Mutating a minibinder against a restriction endonuclease subunit

The target was restriction endonuclease subunit S from Pseudomonadota.

Target sequence: MKFGDVVRLSKARCADPLAEGYERFVGLEHLEPGDLRIRSWGNVADGVTFTSVFKPGQVLFGKRRAYQRKVAVADFTGVCSGDIYVLESQDASALLPGLLPFICQTDAFFEHAVGTSAGSLSPRTNWKSLADFEFALPPMEVNAMFCGVFRVNLLTSPTLSAAF

Starting binder sequence: EDEILEYFKKALESVNFESLEEIKEAMYKLLKEMGLLDEKASRFIDKLFDYFEDRKGKGSLKDAKIVFEIIMRAALEYKRQRRRRRQ

In silico complex, binder last:
Amino acid sequence: MKFGDVVRLSKARCADPLAEGYERFVGLEHLEPGDLRIRSWGNVADGVTFTSVFKPGQVLFGKRRAYQRKVAVADFTGVCSGDIYVLESQDASALLPGLLPFICQTDAFFEHAVGTSAGSLSPRTNWKSLADFEFALPPMEVNAMFCGVFRVNLLTSPTLSAAF
Amino acid sequence: EDEILEYFKKALESVNFESLEEIKEAMYKLLKEMGLLDEKASRFIDKLFDYFEDRKGKGSLKDAKIVFEIIMRAALEYKRQRRRRRQ
């Protein structure tokens, strides 16, 4: 299957984060390689021009300098840099949401992202190329067993992820 | 934990892609080393590799490697979450 067949790039935006009540912003500097939690952020009240919106359970993927391997799962709402893709499963029948962060962490996914990046000094991916990433998952029954064994649904559940 | 991740990443890179059985054995070893190998995990691994064996084709070993890395990373995250709940 192709990544873009089961994953959606969220295009939620806001024109004025402060006026719309957003409190936190996330740039690439706030994403730590190998850590799926977002542990630091900026304050929108200090001034920011970021307009991409993210919500709990969505995956934040650093599209600039993809070799830095910056991926996280949000457990709060905020705005983020245009250098970050906000990703989500199209629906649970297409891809169990708990699997998405781990697909994004694989060497194969990053090799594809790096290999299709444009630019030499500060390369960046594009969605069309990421959407073309080919991979296979077992039938949904087996994916559900995976999620049960590792309890990964808790990472991407908007209600339960906030409890962690 | 970083040591376990590096060990299995190196094993994954050095694993001969000609055998699903070798990948299956590596997955059992991974979960055993992490203390996650129980009846539920064993049934999952067996069902997963029944799928790969039924799927017979050029890409099945590549697909099994990707899924092995997904499982490795999920196991590490599960262990991290259990440690945080105790703190």

All structures and binding outcomes described here were predicted by computer rather than measured.

The first mutant changed binder lysine 47 to phenylalanine and tyrosine 51 to methionine. Predicted affinity decreased sharply against the reference, the best design so far and at this point the starting one. In the binder's third helix, Tyr51 had lain against the target's Leu137, Pro138 and Pro139 and hydrogen bonded to the Leu137 backbone, whereas methionine reached only Pro138. Residue 47 traded target Met145 for Val142. Either mutation could have been responsible.

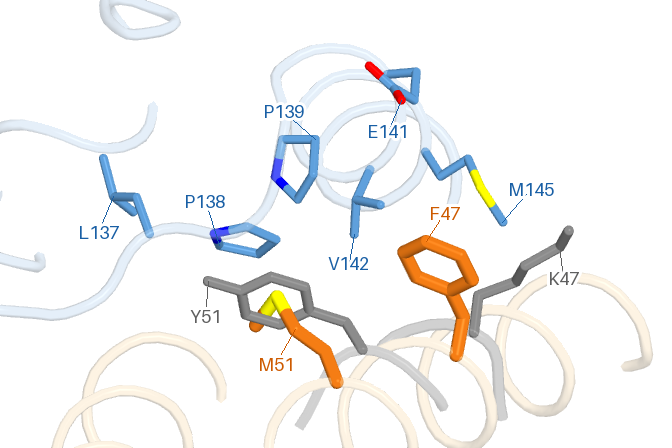
Tyrosine 51 to methionine and lysine 47 to phenylalanine near target Leu137, Pro138, Pro139, Val142 and Met145, with old side chains gray, new ones orange and target residues blue. Only one of the repeated predictions is pictured each time, with dashes for its possible hydrogen bonds; some don't hold up in repeat predictions, and the text doesn't count them.

Changing binder tyrosine 51 to isoleucine on its own gave a poorer predicted binder. Isoleucine touched target Pro139 and Val142 but lost Leu137, Pro138 and the hydrogen bond. Aromatic rings stack well against proline, which may explain why neither replacement matched tyrosine. The reference stayed.

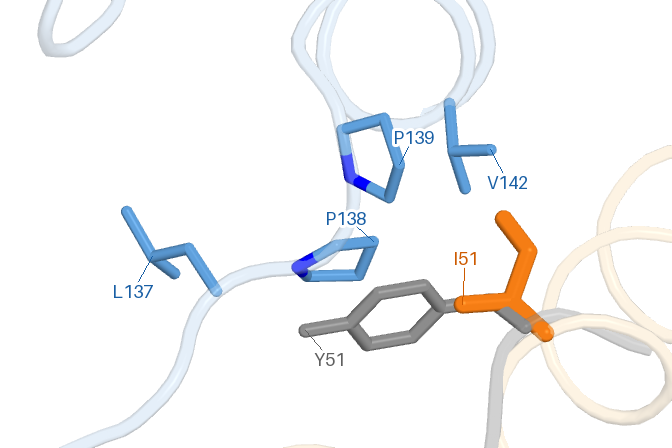
Tyrosine 51 to isoleucine beside target Leu137, Pro138, Pro139 and Val142.

Mutating glutamate 69 to glutamine, in the binder's fourth helix, left predicted affinity about the same. Glutamine kept the contact with target Thr106 and the hydrogen bond to the Asp107 backbone, and it replaced a like-charge pairing with another hydrogen bond to Asp107. However, binder Arg73 lost its salt bridge to that aspartate, perhaps cancelling any benefit. Like the other neutral mutants, this one was not carried forward.

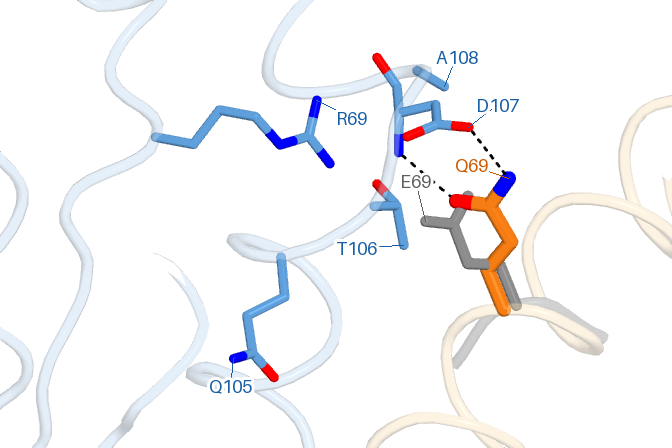
Glutamate 69 to glutamine near target Thr106 and Asp107.

Leucine 31 to isoleucine, in the binder's second helix, had no appreciable predicted effect. Both side chains rested against target Phe150, so this hydrophobic contact seemed indifferent to where the side chain branched.

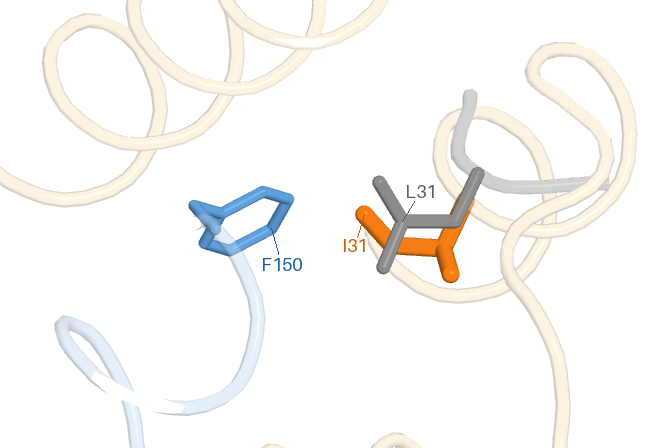
Leucine 31 to isoleucine next to target Phe150.

With binder leucine 31 to tyrosine and isoleucine 71 to tyrosine together, expected affinity again held steady. Tyr31 still met target Phe150. Tyr71, in the fourth helix, kept target Phe146, gave up Phe150, reached Pro138 and hydrogen bonded to Asn143. The site apparently had room for larger rings, but the new contacts brought no net gain.

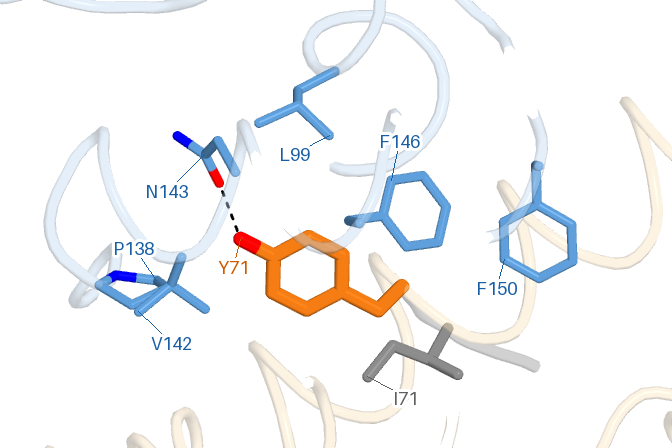
Isoleucine 71 to tyrosine among target Pro138, Asn143, Phe146 and Phe150.

Binder isoleucine 71 to leucine was predicted neither to boost nor to diminish binding. Leucine held on to target Phe146 and lost Phe150, as tyrosine had, suggesting that position 71 did not need to touch both rings.

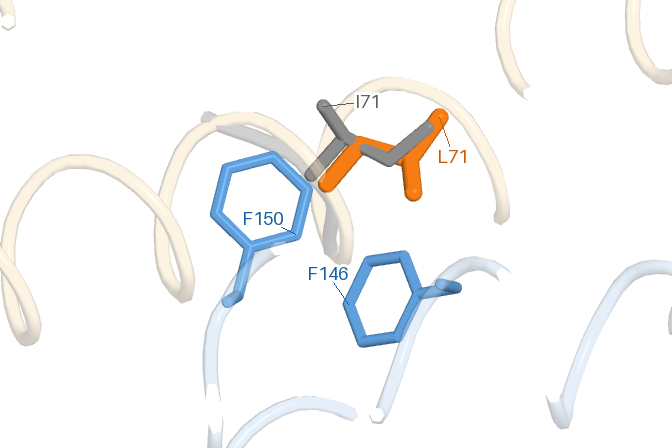
Isoleucine 71 to leucine beside target Phe146 and Phe150.

Combining binder phenylalanine 44 to methionine with alanine 74 to valine produced an equivalent predicted binder. In the third helix, residue 44 stayed against target Met145 and Phe146 while exchanging Val142 for Phe150. In the fourth, residue 74 kept target Phe102 and Phe150 while exchanging Phe146 for Phe164. Both remained nonpolar residues on a nonpolar surface, which probably made the swaps tolerable.

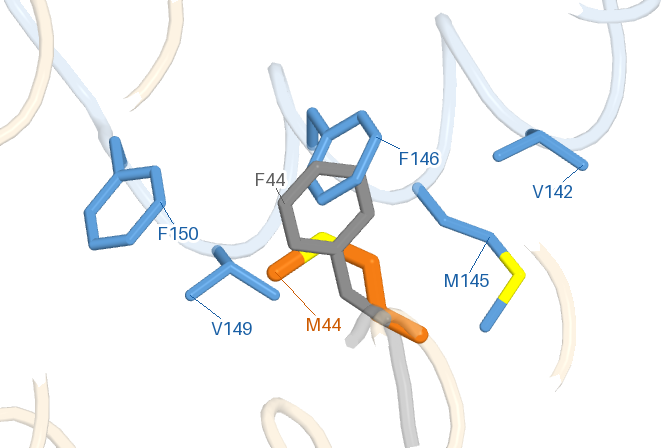
Phenylalanine 44 to methionine near target Val142, Met145, Phe146 and Phe150.

For binder arginine 55 to isoleucine with glutamate 69 to valine, the predicted effect was strongly negative, and the pair was discarded. Arg55, in the third helix, had only grazed target Ala136, and neither new residue made a lasting contact. Valine lacked the polar group that had bonded to the target's Asp107 backbone, and binder Arg73 lost its bonds to target Gln105 and Asp107. Because the glutamine mutant had lost those Arg73 bonds harmlessly, the missing bond from position 69 was the likelier cause, although the mutation at 55 could not be excluded.

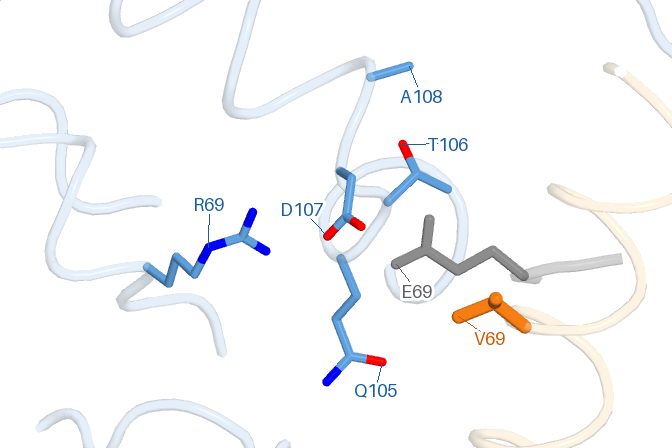
Glutamate 69 to valine near target Gln105, Thr106 and Asp107.

Binder phenylalanine 44 to leucine, paired with glutamate 69 to aspartate, made little difference to predicted binding. Leucine covered target Met145 and Phe146 and took up Val149 in place of Val142. Aspartate, though shorter than glutamate, preserved the Thr106 contact and the hydrogen bond to the target's Asp107 backbone, consistent with that bond being useful.

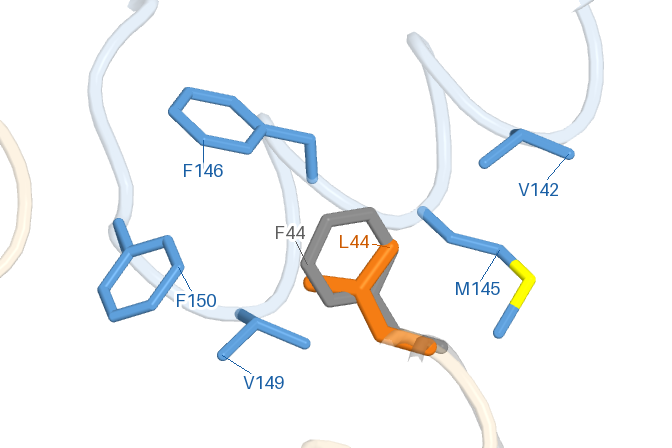
Phenylalanine 44 to leucine near target Val142, Met145, Phe146 and Val149.

Isoleucine 66 to phenylalanine, in the binder's fourth helix, was predicted to boost binding. Isoleucine had touched only target Ala108, while the ring also reached Thr106, Phe133 and Phe135. It probably filled underused space, burying more nonpolar surface and meeting aromatic partners. This mutant became the reference.

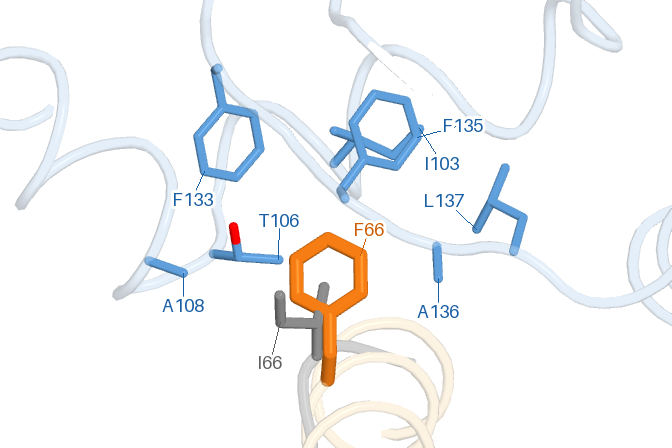
Isoleucine 66 to phenylalanine among target Thr106, Ala108, Phe133 and Phe135.

Binder phenylalanine 44 to leucine and glutamate 69 to aspartate were then tried on the new reference, and predicted affinity was essentially unchanged. Leu44 again lost target Val142 but kept Met145, Phe146 and Val149, and Asp69 retained the backbone hydrogen bond. The shorter side chains appeared sufficient, but neither was adopted from this mutant.

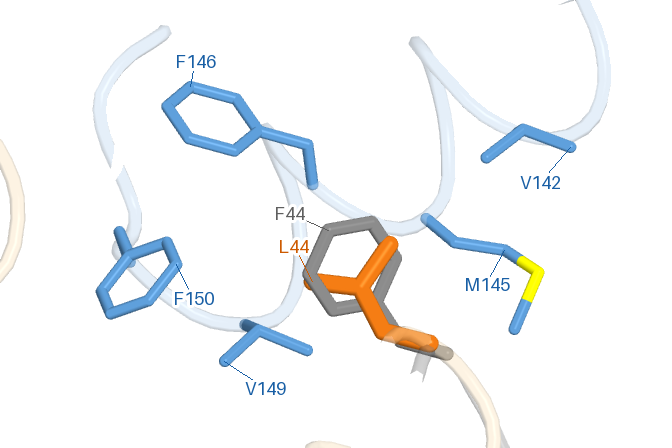
Phenylalanine 44 to leucine beside target Val142, Met145, Phe146 and Val149.

Mutating arginine 84 to alanine, near the end of the binder's fourth helix, had a neutral predicted effect. Arginine had sat close to the like charge of target Arg37, and alanine made no stable contact. Any repulsion at this edge of the interface was presumably weak, perhaps screened by water.

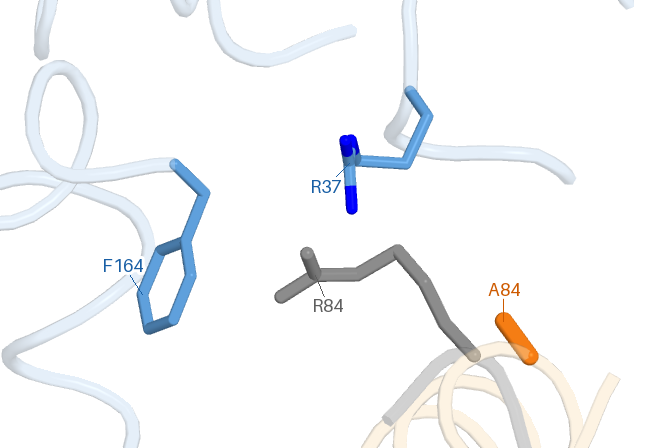
Arginine 84 to alanine near target Arg37 and Phe164.

Binder leucine 48 to glutamine together with phenylalanine 66 to tyrosine was expected to reduce affinity greatly, and the reference stood. Gln48, in the third helix, still met target Pro138 and Val142, and Tyr66 kept the same neighbors as phenylalanine. Elsewhere, binder Lys47 lost a salt bridge to target Glu141, and binder Ile70 lost target Ile103 and Thr106. Both mutations put polar groups into largely nonpolar surroundings, where shedding water is costly. That was a plausible cause, but their shares could not be separated.

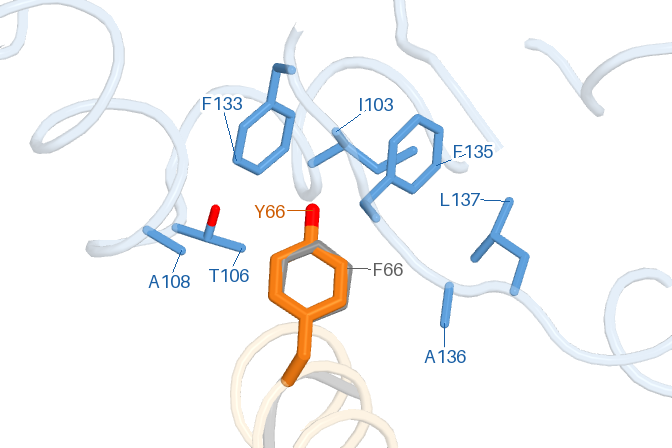
Phenylalanine 66 to tyrosine among target Thr106, Ala108, Phe133 and Phe135.

With binder glutamate 69 to aspartate and tyrosine 78 to arginine, predicted affinity increased, and both mutations entered the reference. Asp69 made the same contacts as glutamate. Arg78, in the fourth helix, lay against target Phe150 and Arg151 as tyrosine had, while bringing a like charge near Arg151. Arginine can interact favorably with aromatic rings, but the contacts did not explain the gain. Asp69 had been neutral alongside Leu44, which hinted at a role for Arg78, though neither mutation was tested alone.

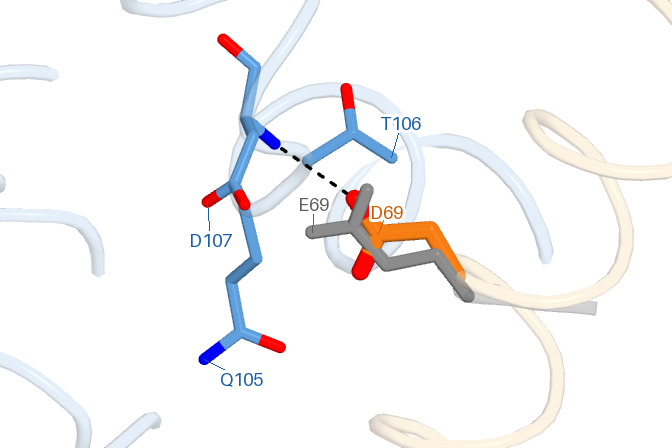
Glutamate 69 to aspartate beside target Gln105, Thr106 and Asp107.

Binder glutamate 13 to glutamine with isoleucine 70 to glutamate made a far poorer predicted binder, which was not kept. The mutant could not be placed reliably on the target, so its contacts were unknown. Glu13, in the first helix, had merely been near the like charge of target Asp107, whereas Ile70, in the fourth, had nestled among target Phe102, Ile103 and Phe146. Forcing a charge into that hydrophobic site was the more likely problem, though it was not isolated.

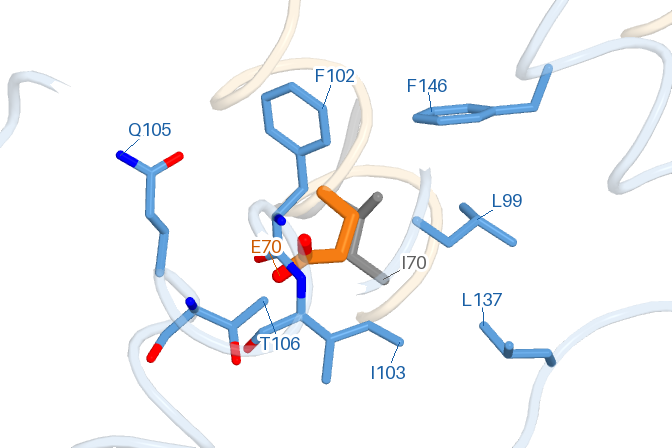
Isoleucine 70 to glutamate, laid onto the earlier design's pose, among target Phe102, Ile103 and Phe146.

Binder alanine 74 to methionine was predicted to diminish binding and was set aside. Methionine kept target Phe102, Phe146 and Phe150 and added Leu99, but binder Ile70, Glu77 and Arg78 lost target Phe102, Leu36 and Arg151, respectively, even as contacts formed elsewhere. Since valine had been tolerated in a double mutant, the longer side chain may have crowded the site and displaced its neighbors.

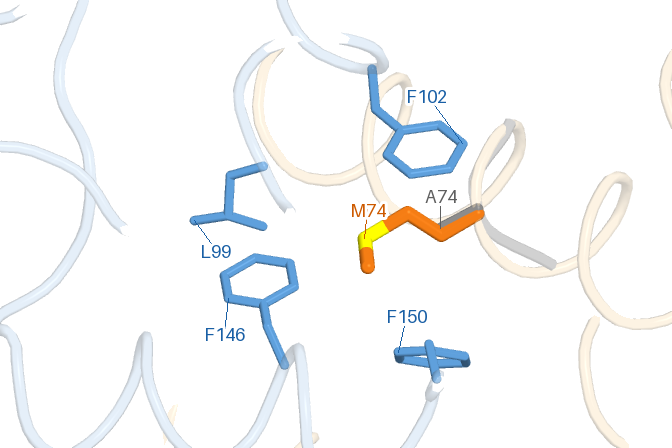
Alanine 74 to methionine among target Leu99, Phe102, Phe146 and Phe150.

The best design overall carried isoleucine 66 to phenylalanine, glutamate 69 to aspartate and tyrosine 78 to arginine. It was a better predicted binder than the starting design, with a confidently modelled interface.

Final binder sequence: EDEILEYFKKALESVNFESLEEIKEAMYKLLKEMGLLDEKASRFIDKLFDYFEDRKGKGSLKDAKFVFDIIMRAALERKRQRRRRRQ

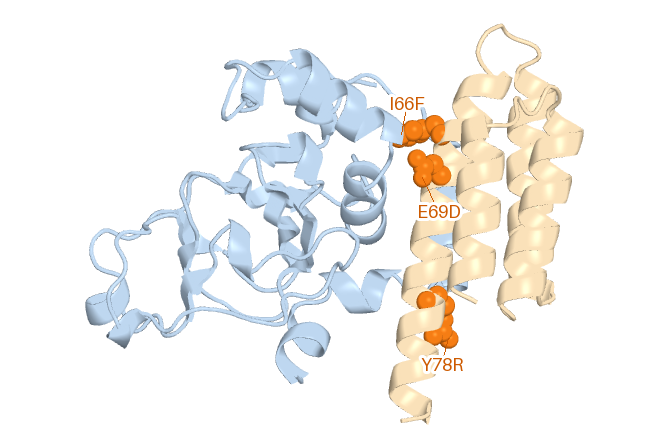
The whole final complex, with the target pale blue, the binder pale orange and the side chains that differ from the start shown as orange spheres.

The predictions favored a binder whose third and fourth helices covered the target's hydrophobic surface, from Phe102 and Ile103 to Phe146 and Phe150, and the adjoining loop from Phe133 to Pro139. The clearest preferences were for phenylalanine at binder position 66, against target Phe133 and Phe135, and tyrosine at 51, against the target's prolines. Position 74 suited a small nonpolar residue, while 31, 44 and 71 accepted various hydrophobic ones. Evidence from paired mutations favored nonpolar side chains at 48 and 70, a polar one at 69 able to hydrogen bond to the target's Asp107 backbone and, tentatively, arginine at 78.

The predictions argued against losing the ring at binder position 51, placing a long side chain at 74 and, less certainly, putting valine at 69 or polar or charged groups at 48, 66 and 70. Removing a like-charge pairing at 69 or 84 was not enough to enhance expected affinity.